The starting design is a 67-residue minibinder that lays two helices and a trailing loop against a mostly helical face of its target, a kinase binding protein.

Target: MLLVFESQTHEAEKLIELLKKNGADAIFDESKTYGSNHISMALYQTVQAFKNKSNFADDFSLEYLIRLSGEKQISKALTFGVKNGSKRIGIIVDEEKKSNIINILGQPVAPGRYDKDFIIEYFEIVDIDNQIETEKKIFEKIALLNTKI

Starting design: ETLEELKARLARKFSRMIREILEEAERLIAQGEGGLEKARHRLKAAKAMKEFRDAVRAGEFEVYEDN

Folding the sequences together gives this model.
């Protein structure tokens, strides 16, 4: 399941380690995604990568950031990760472990608030208000990552 | 909106995107040698999007609603 939290992140590396120990499969900056389809497509590609042994990273949470970014370069993948100053923390977690995450981060908020300027710059979007064309460009980048194996 | 209505709406959106990508691939093939590599990339993207859409339709993958 997807959980989103508003938080002022101060010690991101320690927070990431704590969240992983408490069952978070993926930990990302939700504001740097183009919404639920981007989040879900990247998760699907991550699961398929491990099934097909085409994963770039051994760590599931790092592979997820690779798929979100559409780039195998770690520095680009980590751009989508939680860092000091991150305000919207996205968590993918099994439902039975949800309470562990809530105990750390508090009450979840509604998803779907993204940084348009980041998306435009990173994915080189021509018209951010054209959702179909924007999603097509992002999903093509994610899918083409498999051709670089 | 119910979960089934959400899945149906997302599947229709993906189907439209897949159709448009396949149409672009046809135009690229029609360009001949200069378009063939780009067409191949479009077809791979369309295949990946179809697999995801089909997994969502089958209830094999959870989808989330945006606000």
């Amino acid at each position: 399941m997807l959980l989103v939290f508003e938080s002022q992140t101060h010690e991101a590396e320690k927070l990431i380690e704590l969240l992983k120990k408490n069952g978070a499969d993926a930990i990302f900056d939700e504001s740097k995604t183009y919404g639920s389809n981007h989040i879900s497509m990247a998760l699907y590609q991550t699961v398929q990568a491990f099934k097909n042994k085409s994963n770039f990273a051994d760590d599931f949470s790092l592979e997820y950031l690779i798929r979100l970014s559409g780039e195998k370069q770690i520095s680009k993948a980590l751009t989508f990760g939680v860092k000091n100053g991150s305000k919207r923390i996205g968590i993918i977690v099994d439902e039975e472990k949800k309470s562990n995450i809530i105990n750390i981060l508090g009450q979840p908020v509604a998803p779907g608030r993204y940084d348009k300027d980041f998306i435009i710059e990173y994915f080189e979007i021509v018209d951010i208000d054209n959702q179909i064309e924007t999603e097509k460009k992002i999903f093509e980048k994610i899918a083409l990552l498999n051709t670089k194996i | 909106e119910t979960l089934e209505e959400l899945k149906a709406r997302l599947a229709r959106k993906f189907s439209r995107m897949i159709r448009e990508i396949l149409e672009e691939a046809e135009r690229l093939i029609a360009q001949g040698e200069g378009g063939l590599e780009k067409a191949r990339h479009r077809l791979k993207a369309a295949k990946a999007m179809k697999e995801f859409r089909d997994a969502v339709r089958a209830g094999e993958f959870e989808v989330y609603e945006d606000n």

Helix 1 runs along target I132, E135, K136 and F139, helix 2 reaches from target L144 across to Y44, and the loop passes target S36. Every structure here is predicted, and every binding outcome is inferred from those structures rather than measured.

## Round 1: M17->E/A55->L

Binder M17 lies against target E135, K136 and F139, and binder A55 meets target Y44. In this binder, M17->E/A55->L sharply reduces predicted binding. The variant cannot be placed reliably, so no contacts explain the result. An acid beside target E135 and extra bulk against Y44 are both plausible causes.

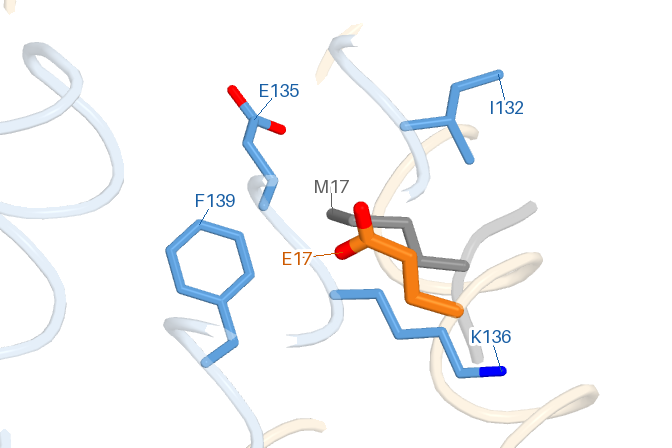
M17->E near target I132, E135, K136 and F139, with the old side chain gray, the new one orange and target residues blue. Dashes in these pictures mark polar contacts in a single prediction; the text follows the consensus of the predictions, so the two can differ.

## Round 2: K13->Y/M17->I

In helix 1, binder K13 touches target I132 and forms a salt bridge with target E135, which binder M17 also contacts. Summary for K13->Y/M17->I: a neutral change in the prediction, so the start remains the running best. Tyrosine hydrogen-bonds to target E135, isoleucine loses touch with it, and binder E20 loses its salt bridge. A gain and a loss may be cancelling.

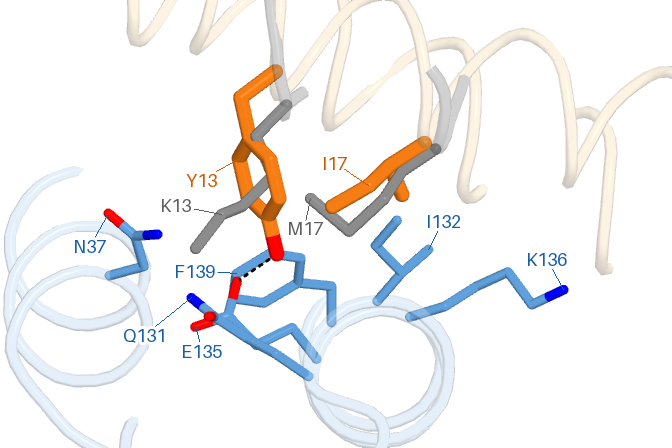
K13->Y/M17->I with target I132, E135, K136 and F139.

## Round 3: K44->A/F61->V

Binder K44 in helix 2 touches target T147, while binder F61 in the loop covers target S40, L43 and Y44. Following K44->A/F61->V, the target is expected to be bound better than by the running best, and both edits carry forward.

Alanine only grazes target T147, and valine keeps just target Y44. However, binder E62 gains hydrogen bonds to target M1 and S40, and binder Y64 to the backbone of target L2. A smaller side chain may let the loop settle, though neither edit is tested alone.

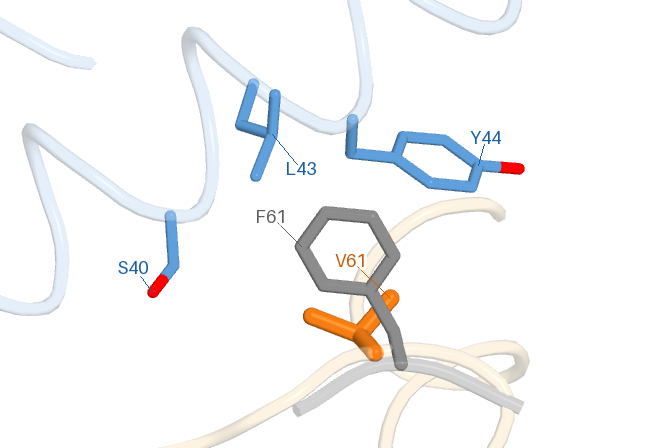
F61->V beside target S40, L43 and Y44.

## Round 4: E20->I

Binder E20 in helix 1 pairs with target K136 but sits near the like-charged target E133. With E20->I, the binder is predicted to bind the target as before, and the edit is dropped. Isoleucine leans on target K136, so relief from repulsion may offset losing this salt bridge and that of binder R42.

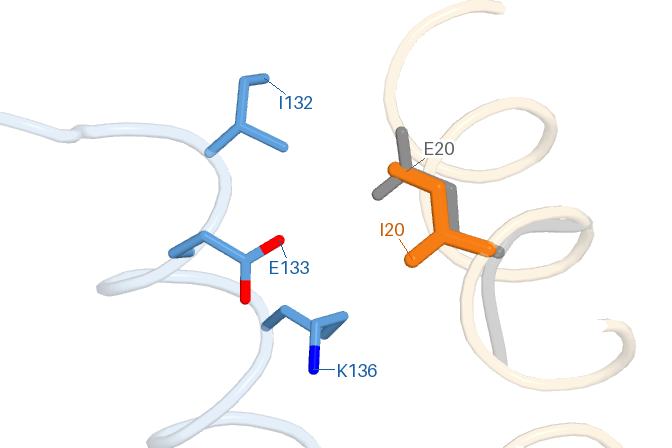
E20->I near target I132, E133 and K136.

## Round 5: F52->L/R57->M

In helix 2, binder F52 rests on target S40, M41 and Y44, while binder R57 has no consistent partner. In this binder, F52->L/R57->M greatly reduces modelled binding. Leucine no longer reaches target S40, and methionine stays unengaged. Losing the broad aromatic ring is the likelier cause, but the pair does not isolate it.

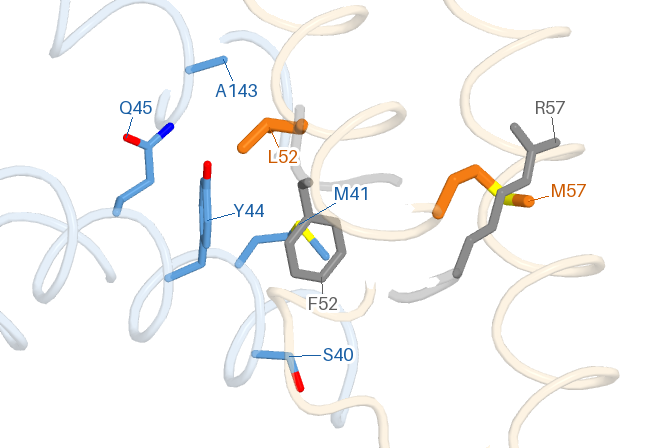
F52->L/R57->M with target S40, M41 and Y44.

## Round 6: K13->Y

Binder K13 still touches target I132 and pairs with target E135. Summary for K13->Y: a predicted improvement, and the new running best. Tyrosine spreads over target Q131, I132 and E135, hydrogen-bonding to the last, and binder F14, R16 and M17 gain contacts nearby. The ring probably adds packing while its hydroxyl keeps a polar link to the acid.

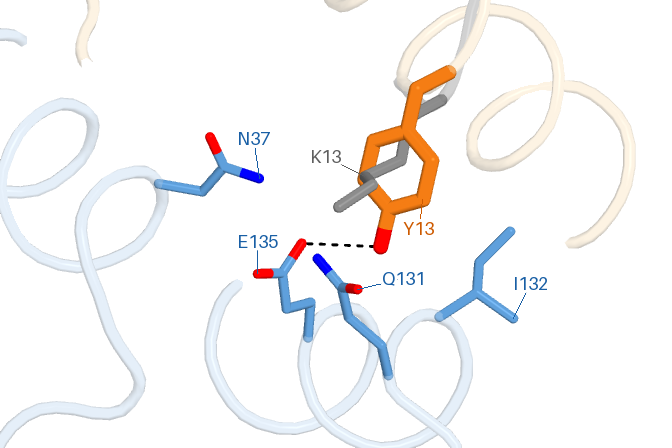
K13->Y among target N37, Q131, I132 and E135.

## Round 7: R42->G/A55->T

In helix 2, binder R42 forms a salt bridge with target E140, and binder A55 touches target Y44. Following R42->G/A55->T, the target is expected to be bound far worse than by the running best.

Threonine keeps target Y44, but glycine gives up the bridge and may loosen the helix. Binder E24 also loses its bridge to target K136. Crowding at position 55 could contribute, since both pairs that enlarge it fare badly.

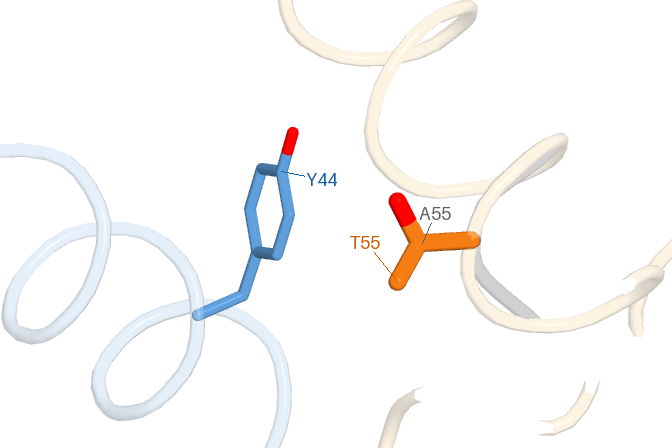
A55->T beside target Y44.

## Round 8: D66->L

Binder D66 in the loop lies on target G35 and S36, hydrogen-bonding to the serine's backbone and side chain. With D66->L, the binder is predicted to bind the target less readily. Leucine touches target S36 and P111, but its hydrocarbon side chain cannot accept those hydrogen bonds, which likely explains the drop.

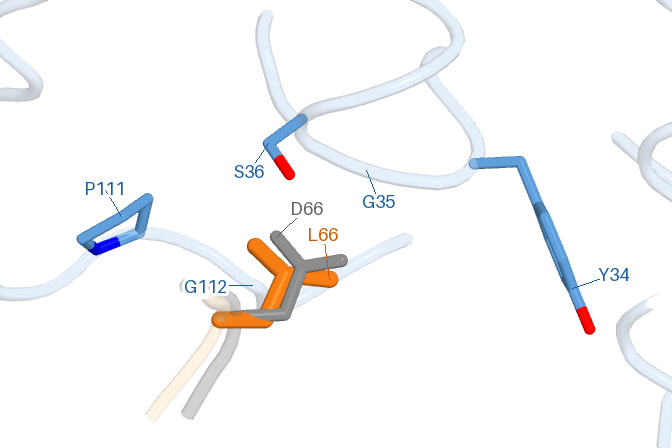
D66->L near target G35, S36 and P111.

## Round 9: I21->L

Binder I21 in helix 1 leans on target K136. In this binder, I21->L does not appreciably alter predicted binding and is not kept. Leucine meets the same lysine, suggesting that either aliphatic shape can cover its hydrocarbon stem.

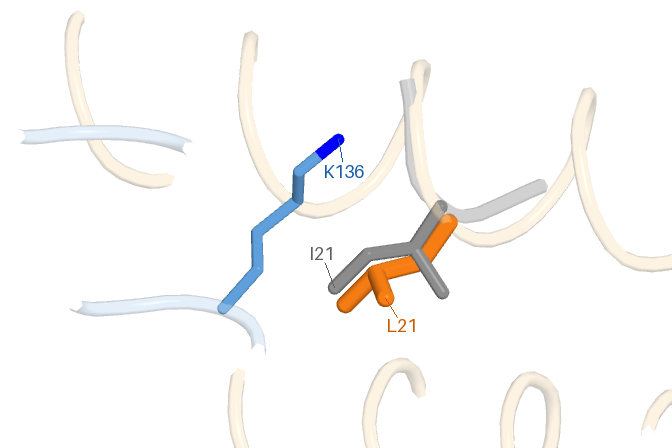
I21->L beside target K136.

## Round 10: Y64->P

Binder Y64 in the loop touches and hydrogen-bonds to target L2 and S36. Summary for Y64->P: a neutral change in modelled binding, so tyrosine stays. Proline keeps both neighbours and the backbone hydrogen bond to target S36. The loop's bonds to target M1 and L2 disappear, perhaps balanced by new contacts from binder V63 and D66.

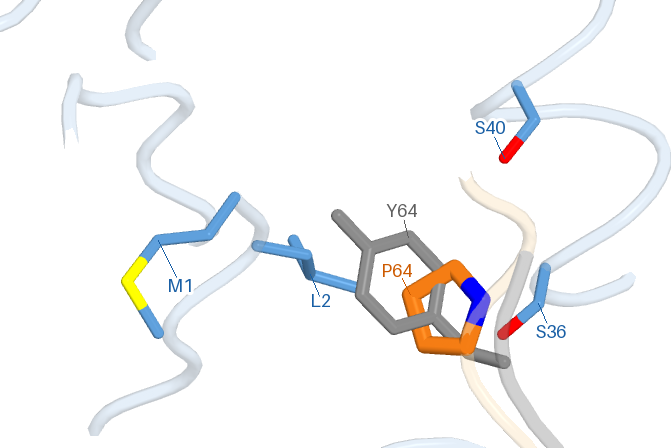
Y64->P with target M1, L2, S36 and S40.

## Round 11: H41->K

Binder H41 in helix 2 rests against target L144. Following H41->K, the target is expected to be bound about as well as by the running best, which stands. Lysine touches the same leucine, and its charge apparently finds no partner.

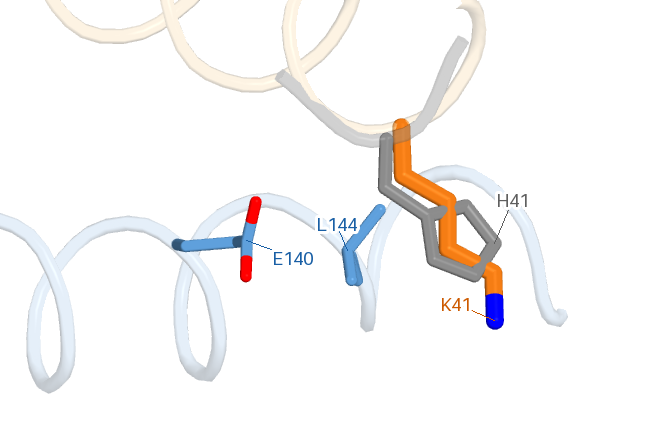
H41->K near target E140 and L144.

## Round 12: E51->H

Binder E51 in helix 2 just brushes target Y44. With E51->H, the binder is modelled to bind the target as before, so glutamate stays. Histidine makes fuller contact with the ring, but that seems to add little.

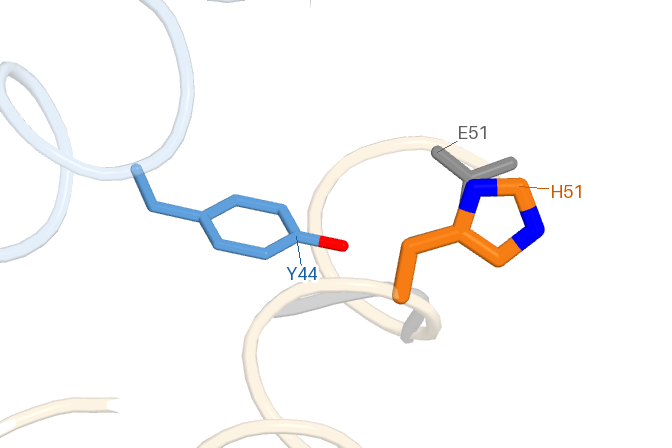
E51->H beside target Y44.

## Round 13: A48->S

Binder A48 in helix 2 faces target A143. In this binder, A48->S leaves predicted binding about the same and is not adopted. Serine keeps the contact and hydrogen-bonds to target Q45, which may only repay the cost of stripping water from its hydroxyl.

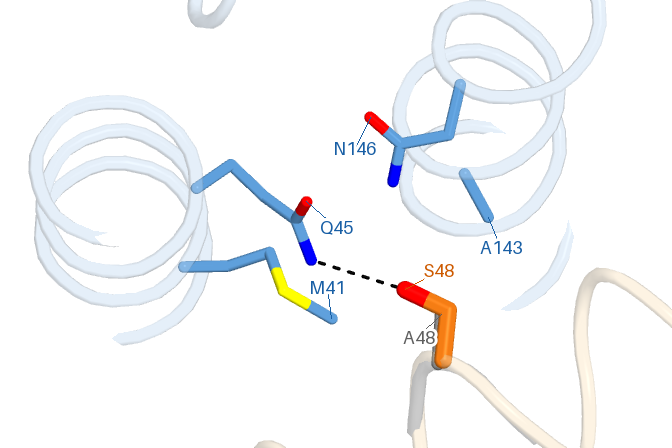
A48->S with target Q45 and A143.

## Round 14: Y13->L

Binder Y13 covers target Q131, I132 and E135. Summary for Y13->L: a predicted setback. Leucine only skims target N37, I132 and E135, and the hydrogen bond is gone. Hydrophobicity alone seems insufficient here: lysine offers a polar tip, leucine a nonpolar surface, and tyrosine both.

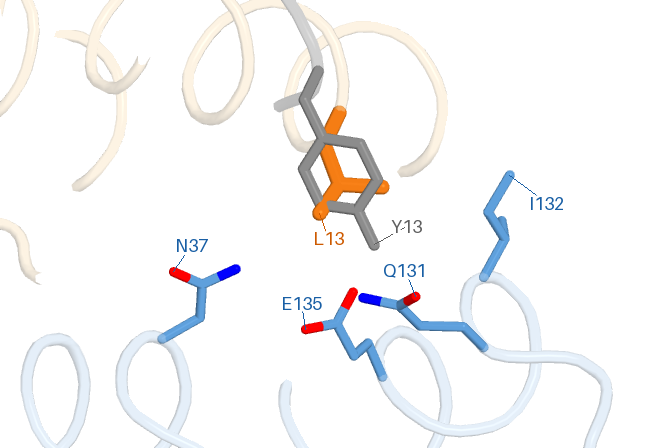
Y13->L among target N37, Q131, I132 and E135.

## Round 15: H41->R

Binder H41, still against target L144, now becomes arginine. Following H41->R, the target is expected to be bound about as well as by the running best, so histidine remains. Arginine makes the same contact, suggesting that any of the three residues tried is long enough to serve.

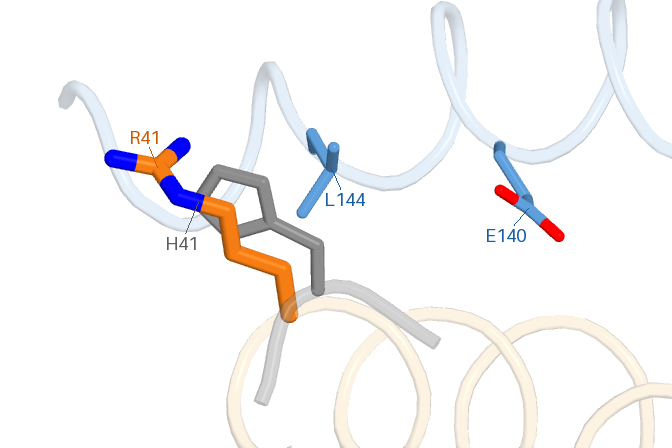
H41->R near target E140 and L144.

## Round 16: M17->I

Binder M17 now reaches target I132, E135, K136 and F139. With M17->I, the binder is predicted to bind the target less readily. Isoleucine keeps only target K136, probably because its shorter, branched chain lacks methionine's flexible reach. This supports the idea that it masks tyrosine's benefit in round 2.

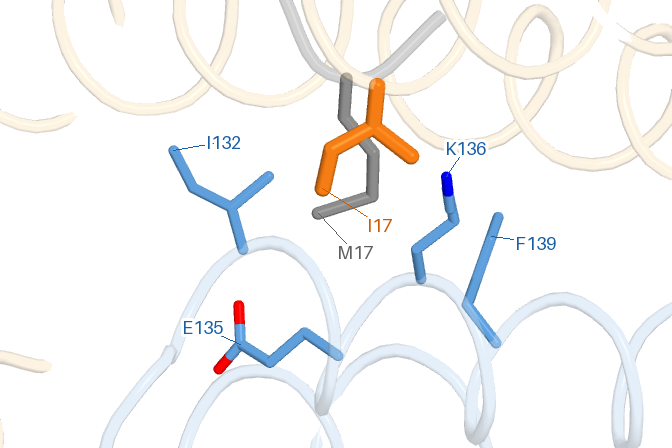
M17->I with target I132, E135, K136 and F139.

## Round 17: M49->T

Binder M49 in helix 2 lies against target F139. In this binder, M49->T boosts predicted binding and carries forward. Threonine holds that contact, and binder F52 now reaches target F139 too. The smaller side chain may leave room for the two rings to meet.

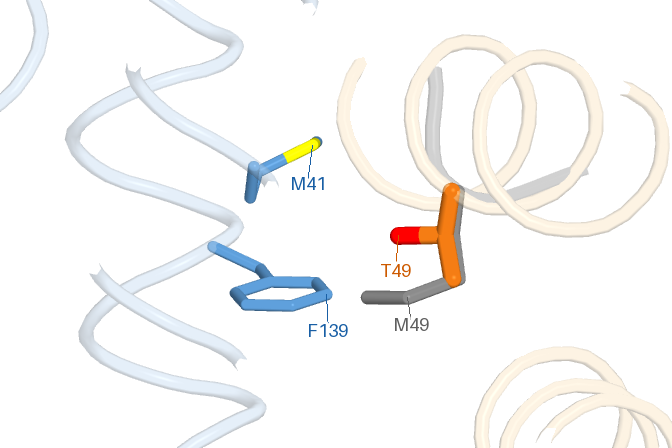
M49->T near target M41 and F139.

## Round 18: Y64->F

Binder Y64 touches target L2 and S36 and hydrogen-bonds to the leucine's backbone. Summary for Y64->F: a neutral change in the prediction, and it is not kept. Phenylalanine loses that bond but contacts target M1, L2, I39 and S40, with a backbone hydrogen bond to target S36. These plausibly compensate for the missing hydroxyl.

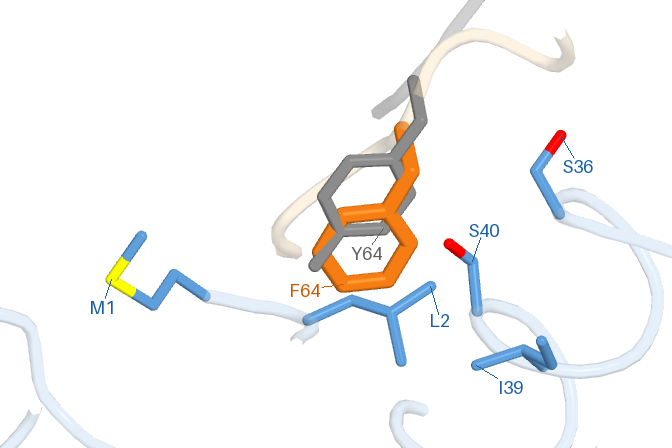
Y64->F among target M1, L2, S36, I39 and S40.

## The final design and what the target wants

The overall best comes from round 17. It carries K13->Y/K44->A/M49->T/F61->V and is predicted to bind far better than the start, with a confidently modelled interface.

Final design: ETLEELKARLARYFSRMIREILEEAERLIAQGEGGLEKARHRLAAAKATKEFRDAVRAGEVEVYEDN

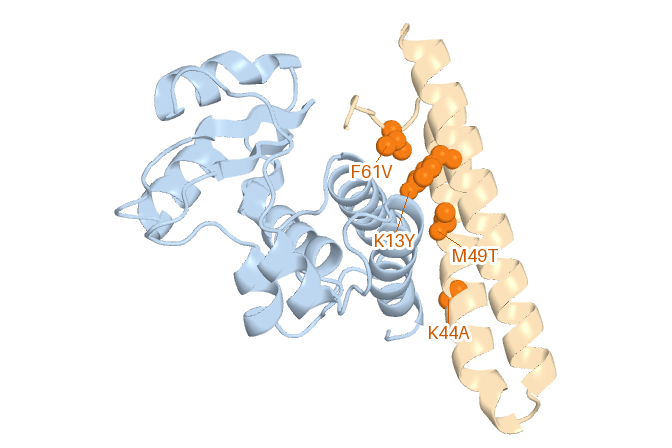
The final complex, with the target pale blue, the binder pale orange and side chains that differ from the start as orange spheres.

On helix 1, the predictions favor tyrosine at 13, for packing and a hydrogen bond to target E135, and a long, flexible methionine at 17. On helix 2, they favor a compact threonine at 49 against target F139. In the loop, they favor aspartate at 66 to accept hydrogen bonds from target S36.

Paired edits suggest, less certainly, keeping an aromatic ring at binder position 52, arginine at 42 opposite target E140, alanine at 55, and small residues at 44 and 61. Binder positions 20, 21, 41, 48, 51 and 64 tolerate the substitutions tried.

The predictions argue against leucine at 13 or 66 and isoleucine at 17, and more tentatively against an acid at 17, glycine at 42, leucine at 52 or added bulk at 55.